The target is an acylphosphatase from Lentisphaerota.

Target sequence: MKIQYEAYLVKITGRVTGVGFRYCTRDFVGQFSEVRGYVRNVASGEVEVLLQGKKEHLDVILAWLAHGPSYARVDEIKINIIPLSDELGYFKIK

Starting binder sequence: DKNRTSTRLKRKRDENGTEIGVMKFYENGNAYLLIFKHPGGSSSVNVVSVDLSKLTDEAIKEIAKKLGISEEELRELIEEVLKQ

The predicted pose of the binder on its target:
Amino acid sequence: MKIQYEAYLVKITGRVTGVGFRYCTRDFVGQFSEVRGYVRNVASGEVEVLLQGKKEHLDVILAWLAHGPSYARVDEIKINIIPLSDELGYFKIK
Amino acid sequence: DKNRTSTRLKRKRDENGTEIGVMKFYENGNAYLLIFKHPGGSSSVNVVSVDLSKLTDEAIKEIAKKLGISEEELRELIEEVLKQ
């Protein structure tokens, strides 16, 4: 009850490509060694982040993603809850 | 634009460069708020998560105190994410 595992597929739009967004996301998420998933560019101005881990860690990561690195501007963020998966590796850039 | 079921995000930067914000999203049929503070020039973040159904005046006061942010600014941001 107090410890919940969740999986979120997060879609982020804005000035988020070409600004180090993927690198900074991997670095930030790396503070939570058990979080699995990935970050990838989907299209110009669109980044996708898959996060699986403890909800308390994911909440911190989501709050960070709302701002992103200094040169980024996050205009919109969409969070979809998805089923947990056993096939996810350590968090990586795709 | 009209928010149907997607995440809502509102944020504000203060005179010290600190950014505060509120993000609303849905989880298991419930609406949640992530209320956060990003110190200027920092990669750290302080966050409080609260179920929207439990967001009372007292909860808002406690959250603002815990994060060290203006209660008035927090209430404005909450109102903005709850519109529509």

Every structure and outcome here is computed, so each verdict comes from a prediction and not from an assay.

## Round 1: Leu34 and His38

The binder's Leu34 rests against target Asp59 and Leu62, and its His38 against target His67. Does p.Leu34Ile/p.His38Gln weaken the interaction?

Result: Yes, it is predicted to be far weaker, with no reliable bound arrangement. Isoleucine branches closer to the backbone and glutamine has no ring, so either might spoil the fit against the target's helix. The starting design remains the current lead.

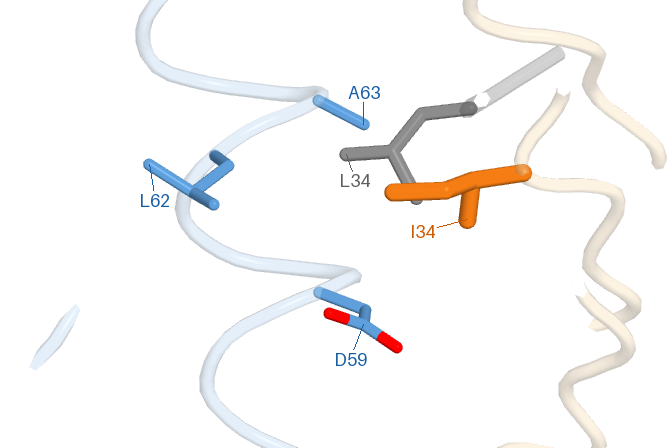
p.Leu34Ile near target Asp59, Leu62 and Ala63, with the old side chain gray, the new one orange and target residues blue. Each close-up shows one of several predicted models, with close polar atoms joined by dashes; a bond that most other predictions lack is treated as absent in the text.

## Round 2: Glu27 and Phe36

Binder Glu27 forms a salt bridge with target Lys55 and a hydrogen bond with Tyr8, but sits near the like-charged Glu6. Binder Phe36 covers target Ala63 and Ala66. Does p.Glu27Ala/p.Phe36Leu bind better?

Result: No, the prediction is much worse, and the binder's placement becomes uncertain. Both side chains shrink, and one possibility is that leucine cannot cover the two alanines as a ring does.

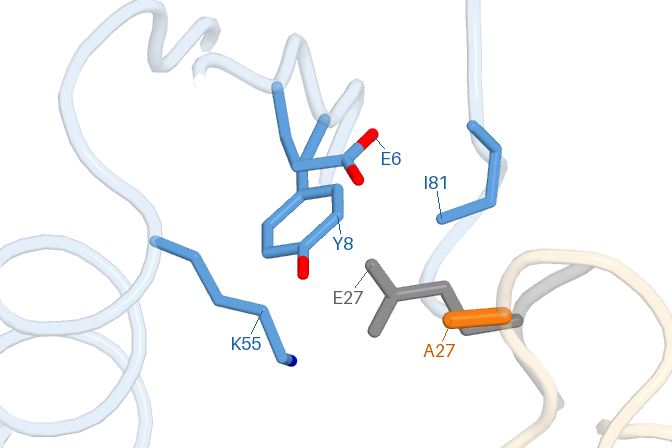
p.Glu27Ala laid onto the earlier pose, with target Glu6, Tyr8, Lys55 and Ile81.

## Round 3: Gly21 and Phe25

Binder Gly21 has no consistent target contact, while Phe25 nestles among target Tyr8, Leu62 and Ile79. Where does p.Gly21Ser/p.Phe25Tyr land relative to the current lead?

Result: Far below it in predicted binding, without a dependable complex. The added hydroxyl may suit this greasy patch poorly, or serine may crowd the binder's own fold.

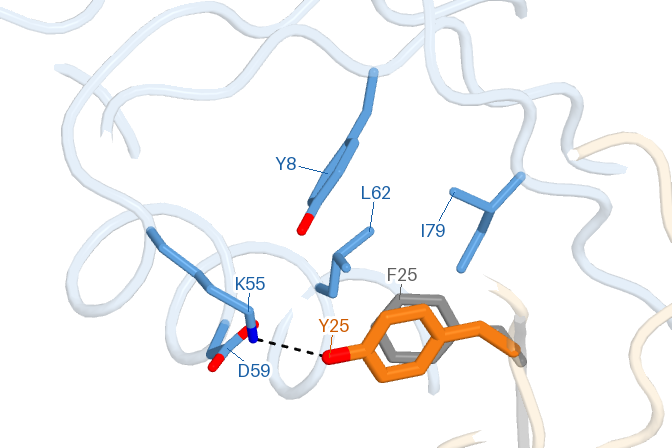
p.Phe25Tyr with target Tyr8, Leu62 and Ile79.

## Round 4: Val47

Consider p.Val47Pro, at a binder strand position touching target Val60 and Ala63. Does it raise, lower or preserve binding?

Result: It lowers predicted binding, and no clear docking emerges. Proline lacks a backbone NH and restricts the chain, so it probably distorts the strand.

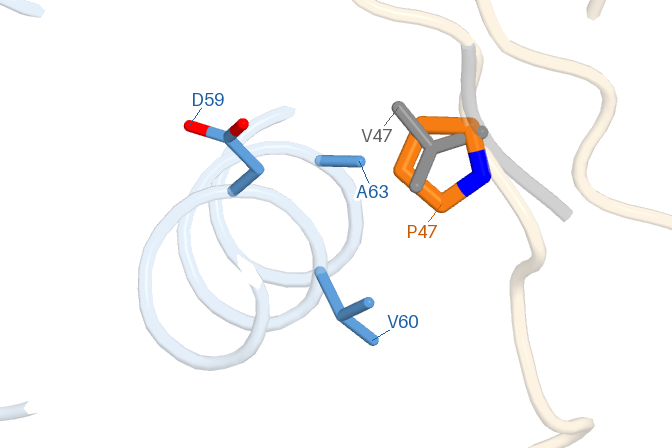
p.Val47Pro with target Asp59, Val60 and Ala63.

## Round 5: Glu27 and Ser43

Binder Glu27 pairs with target Lys55 and Tyr8, while Ser43 only grazes target Phe28 and Trp64. Which binds more tightly, p.Glu27His/p.Ser43Tyr or the current lead?

Result: Neither; the predictions look equivalent. His27 trades the salt bridge for a hydrogen bond to target Glu6 and removes the charge repulsion, perhaps an even exchange. Tyr43 stays at the fringe. Neither mutation is kept.

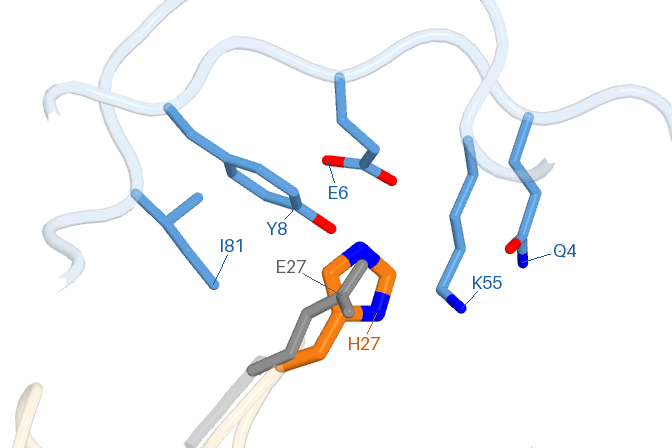
p.Glu27His with target Glu6, Tyr8, Lys55 and Ile81.

## Round 6: Leu9 and Glu27

Binder Leu9 lies against target Ala66 and Ile77, and Glu27 bridges to target Lys55. After p.Leu9Glu/p.Glu27Lys, how well does this binder bind?

Result: Far less well, by prediction, with no trustworthy pose. Glu9 would put a charge on a hydrophobic patch, and Lys27 could repel target Lys55.

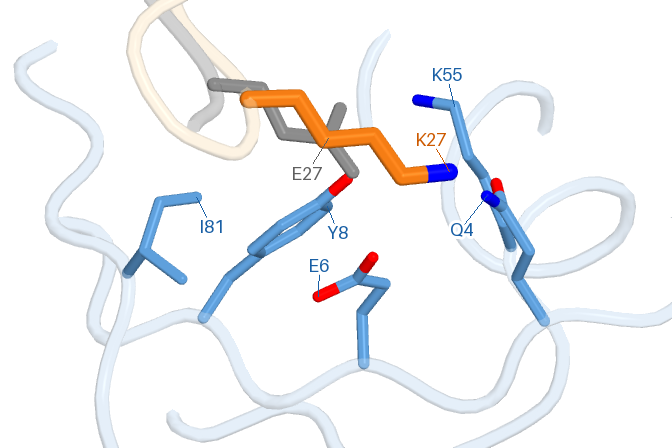
p.Glu27Lys laid onto the earlier pose, with target Glu6, Tyr8 and Lys55.

## Round 7: Leu9 and Asn28

Binder Leu9 touches target Ala66 and Ile77, while the loop residue Asn28 just brushes target Glu6. Does p.Leu9Ile/p.Asn28His weaken the interaction?

Result: No, it is predicted to tighten, and this variant becomes the current lead. Ile9 retains only the Ala66 contact, but His28 now leans on target Glu6 and hydrogen-bonds to it. That bond is a plausible source of the gain, though it is not tested alone.

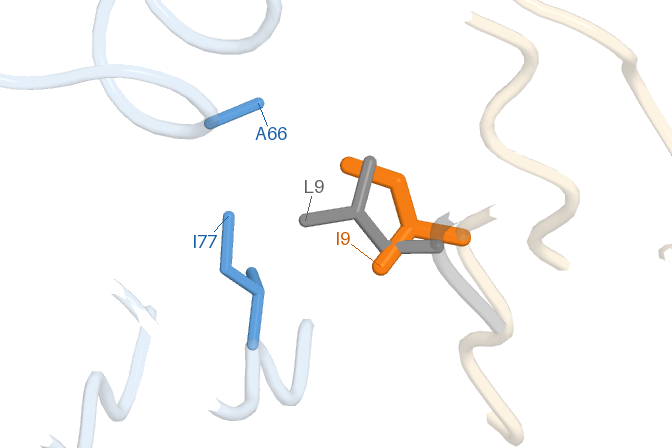
p.Leu9Ile with target Ala66 and Ile77.

## Round 8: Thr5 and His38

Binder Thr5 hydrogen-bonds to the backbone of target Ile79, and His38 meets target Trp64 and His67 in the current lead. Does p.Thr5Val/p.His38Lys bind better?

Result: No, it is predicted to be much worse. Val5 makes a backbone hydrogen bond with Ile79 and touches Ile81, but Lys38 loses Trp64. Binder Arg13 also loses a hydrogen bond to target His67, and Phe25 its contact with Ile79. A flexible, charged chain may be a poor substitute for a ring at 38.

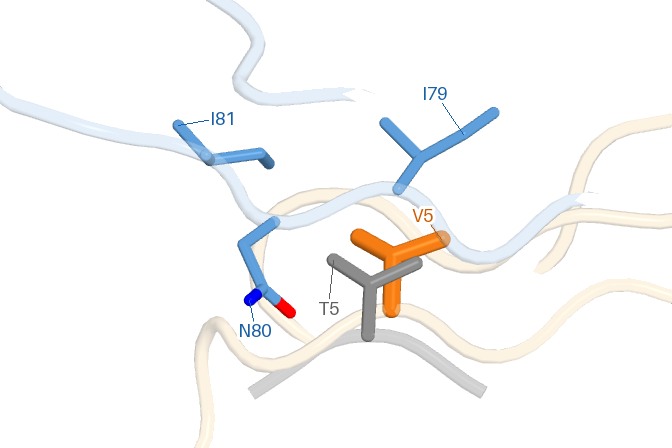
p.Thr5Val with target Ile79, Asn80 and Ile81.

## Round 9: Arg11 and His38

Binder Arg11 hydrogen-bonds to the backbone of target Val74, and His38 sits against target Trp64 and His67. Where does p.Arg11Pro/p.His38Phe land relative to the current lead?

Result: Far below it in the prediction. Phe38 keeps both contacts and adds target Ala63, while Pro11 makes no lasting contact. Proline is the likelier culprit, since it removes the hydrogen bond and interrupts a strand.

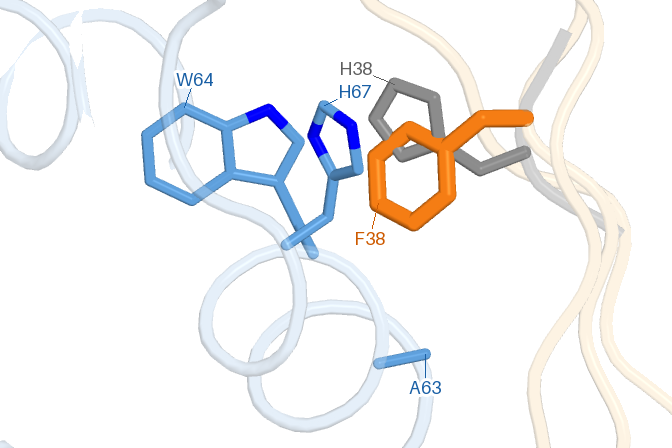
p.His38Phe with target Ala63, Trp64 and His67.

## Round 10: Ile9 and His38

Consider p.Ile9Met/p.His38Phe, where the binder's Ile9 touches target Ala66 and its His38 touches Trp64 and His67. Does it raise, lower or preserve binding?

Result: It raises predicted binding, and both mutations join the current lead. The new residues keep the same partners, while binder Phe25 picks up target Tyr8 and Val45 picks up Trp64. Phenylalanine may fit the target's rings better, though methionine could contribute too. Evidently Phe38 is acceptable, which strengthens the case against Pro11.

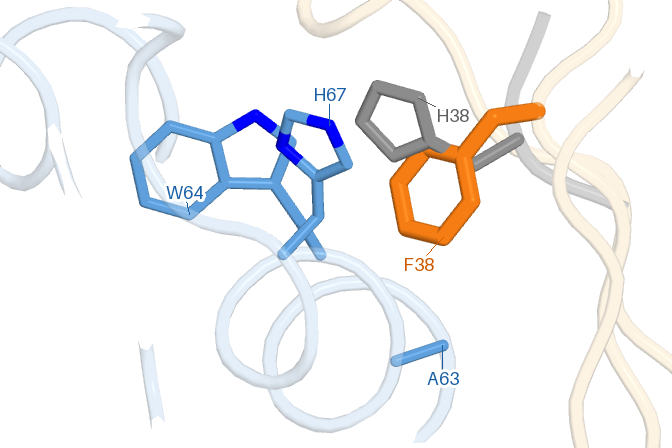
p.His38Phe with target Ala63, Trp64 and His67.

## Round 11: Phe36 and Ser42

Binder Phe36 covers target Ala63 and Ala66, and Ser42 hydrogen-bonds through its backbone to target Trp64. Which binds more tightly, p.Phe36Tyr/p.Ser42Leu or the current lead?

Result: The variant, according to the prediction, so it takes over as the current lead. Tyr36 covers the same alanines. Leu42 keeps the backbone bond and reaches target His67, Pro69 and Ser70, probably helping by burying more surface where the helix turns into a loop.

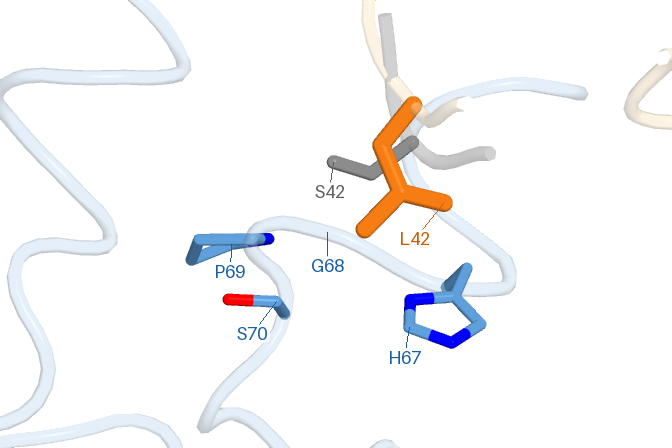
p.Ser42Leu with target His67, Gly68, Pro69 and Ser70.

## Round 12: Tyr26 and Leu42

Binder Tyr26 skims target Ile81, while Leu42 lies across target His67, Pro69 and Ser70. After p.Tyr26Leu/p.Leu42Thr, how well does this binder bind?

Result: Less well, the prediction says. Leu26 remains marginal, and Thr42 keeps the backbone bond to target Trp64 but loses all three packing partners. Like serine, threonine seems too short to reach them.

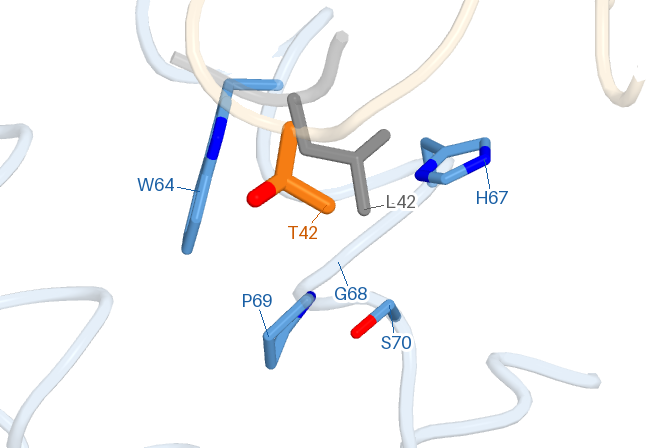
p.Leu42Thr with target Trp64, His67, Pro69 and Ser70.

## Round 13: Met23 and Leu42

Binder Met23 lightly touches target Leu62, Ala66, Ile77 and Ile79, and Leu42 rests on the target's loop at Pro69. Does p.Met23Tyr/p.Leu42Met weaken the interaction?

Result: Yes, predicted binding drops sharply, and the pose is unresolved. Methionine is the milder substitution, so a rigid tyrosine crowding the middle of the interface is the more natural suspect.

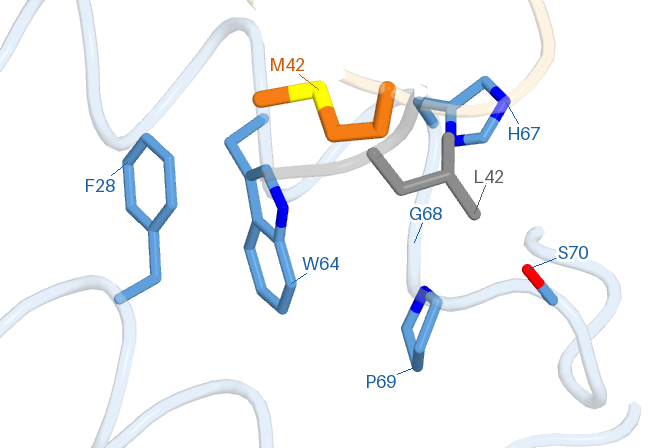
p.Leu42Met with target Trp64, His67, Pro69 and Ser70.

## Round 14: Lys37 and Ser44

Binder Lys37 has no regular partner on the target, and Ser44 hardly reaches target Phe28. Does p.Lys37Ala/p.Ser44Tyr bind better?

Result: No, it is predicted to be far worse, with no convincing complex. The original contacts do not explain this, though a bulky Tyr44 might disturb the binder's loop.

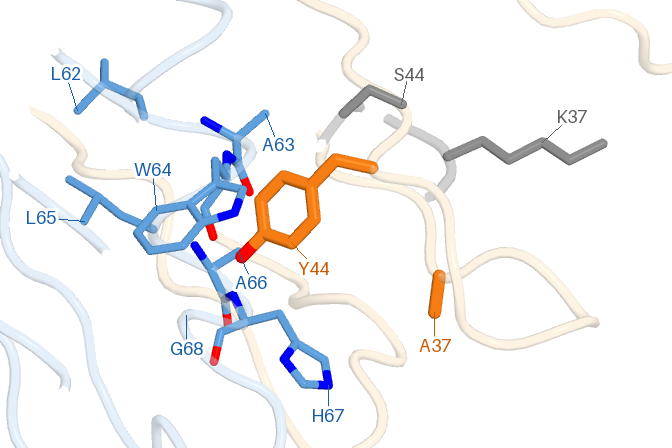
p.Lys37Ala/p.Ser44Tyr laid onto the earlier pose, with target Leu62 through Gly68.

## Round 15: Met23 and Glu27

Binder Met23 loosely contacts the patch around target Ala66 and Ile77. Glu27 hydrogen-bonds to target Gln4 and Tyr8 and pairs with Lys55. Where does p.Met23Val/p.Glu27Ala land relative to the current lead?

Result: On par in the prediction, and the current lead stays. Val23 touches the target only lightly, and Ala27 keeps just Ile81. Relief from repulsion by target Glu6 may offset the lost bonds. Glu27 thus looks dispensable, which shifts suspicion in round 2 toward p.Phe36Leu.

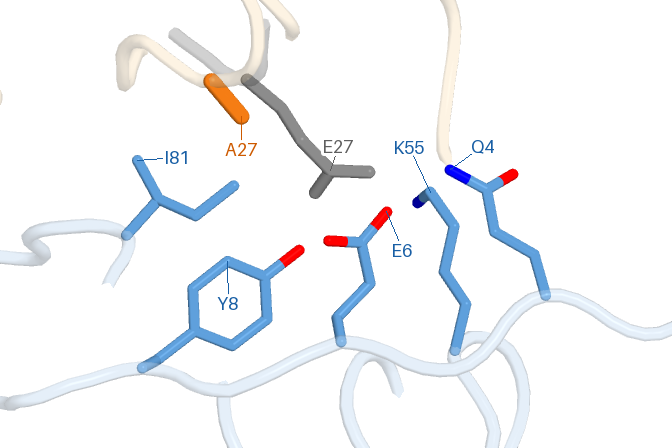
p.Glu27Ala with target Gln4, Glu6, Tyr8, Lys55 and Ile81.

## Round 16: Met9 and Leu34

Consider p.Met9Arg/p.Leu34Arg, which replaces the binder residues lying on target Ala66 and Ile77, and on Asp59 and Leu62, respectively. Does it raise, lower or preserve binding?

Result: It greatly lowers predicted binding, leaving no credible pose. Even with target Asp59 nearby, burying two charges against largely hydrophobic surface is probably too costly.

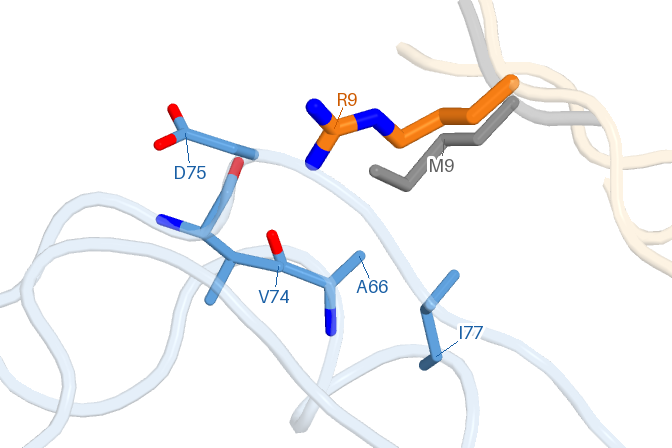
p.Met9Arg laid onto the earlier pose, with target Ala66, Val74, Asp75 and Ile77.

## Round 17: Tyr32

Binder Tyr32, on a strand, leans against target Lys55. Which binds more tightly, p.Tyr32Arg or the current lead?

Result: The variant is predicted to, and it becomes the current lead. Arg32 forms a salt bridge with target Asp59 and a hydrogen bond with Tyr8. These apparently outweigh its closeness to the positive Lys55 and a few contacts lost by binder Glu27. Here the gain belongs to a single mutation.

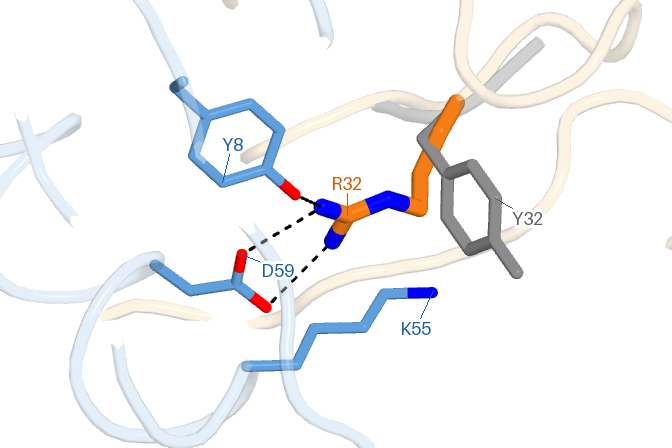
p.Tyr32Arg with target Tyr8, Lys55 and Asp59.

## Round 18: Arg11 and Ser44

Binder Arg11 hydrogen-bonds to the backbone of target Ala66 and Val74, while Ser44 grazes target Phe28. After p.Arg11Lys/p.Ser44Tyr, how well does this binder bind?

Result: Much less well in the prediction, with no settled placement. Lysine keeps the charge but may not span both backbone sites as arginine does. Tyr44 also appears in the steep drop of round 14, so it could be responsible instead.

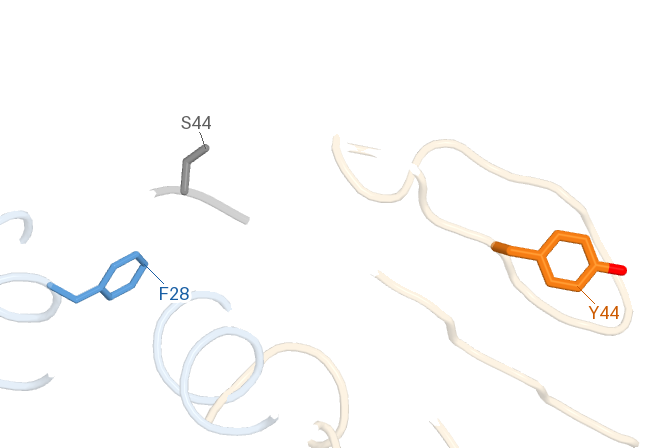
p.Ser44Tyr laid onto the earlier pose, with target Phe28.

## What this target wants

The best design is the round 17 variant, which carries p.Leu9Met/p.Asn28His/p.Tyr32Arg/p.Phe36Tyr/p.His38Phe/p.Ser42Leu. It has a confidently modelled interface and is predicted to bind far better than the starting design.

Final binder sequence: DKNRTSTRMKRKRDENGTEIGVMKFYEHGNARLLIYKFPGGLSSVNVVSVDLSKLTDEAIKEIAKKLGISEEELRELIEEVLKQ

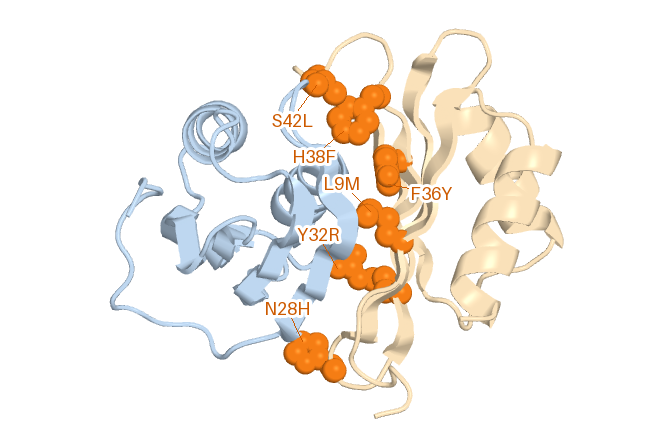
The final complex, with the target pale blue, the binder pale orange and side chains that differ from the start as orange spheres.

The predictions favor a hydrophobic face against the target's helix from Val60 to His67 and the neighboring Ile77 and Ile79. On the binder, that means methionine or a similar nonpolar residue at 9, a modest one at 23, and Phe25, Leu34, Val45 and Val47. Aromatic rings suit 36 and 38, and leucine at 42 extends the contact to target Pro69.

Around that patch, the predictions favor polar groups with specific partners: binder Arg11 for the target backbone at Ala66 and Val74, His28 for target Glu6, and Arg32 for target Asp59 and Tyr8. Binder position 27 is more forgiving, accepting histidine or alanine.

They disfavor proline in the binder's strands, charges at 9, 34 or 38, tyrosine at 23, 25 or 44, and a short side chain at 42. Most of these warnings come from paired mutations, so the blame on any one residue remains an inference.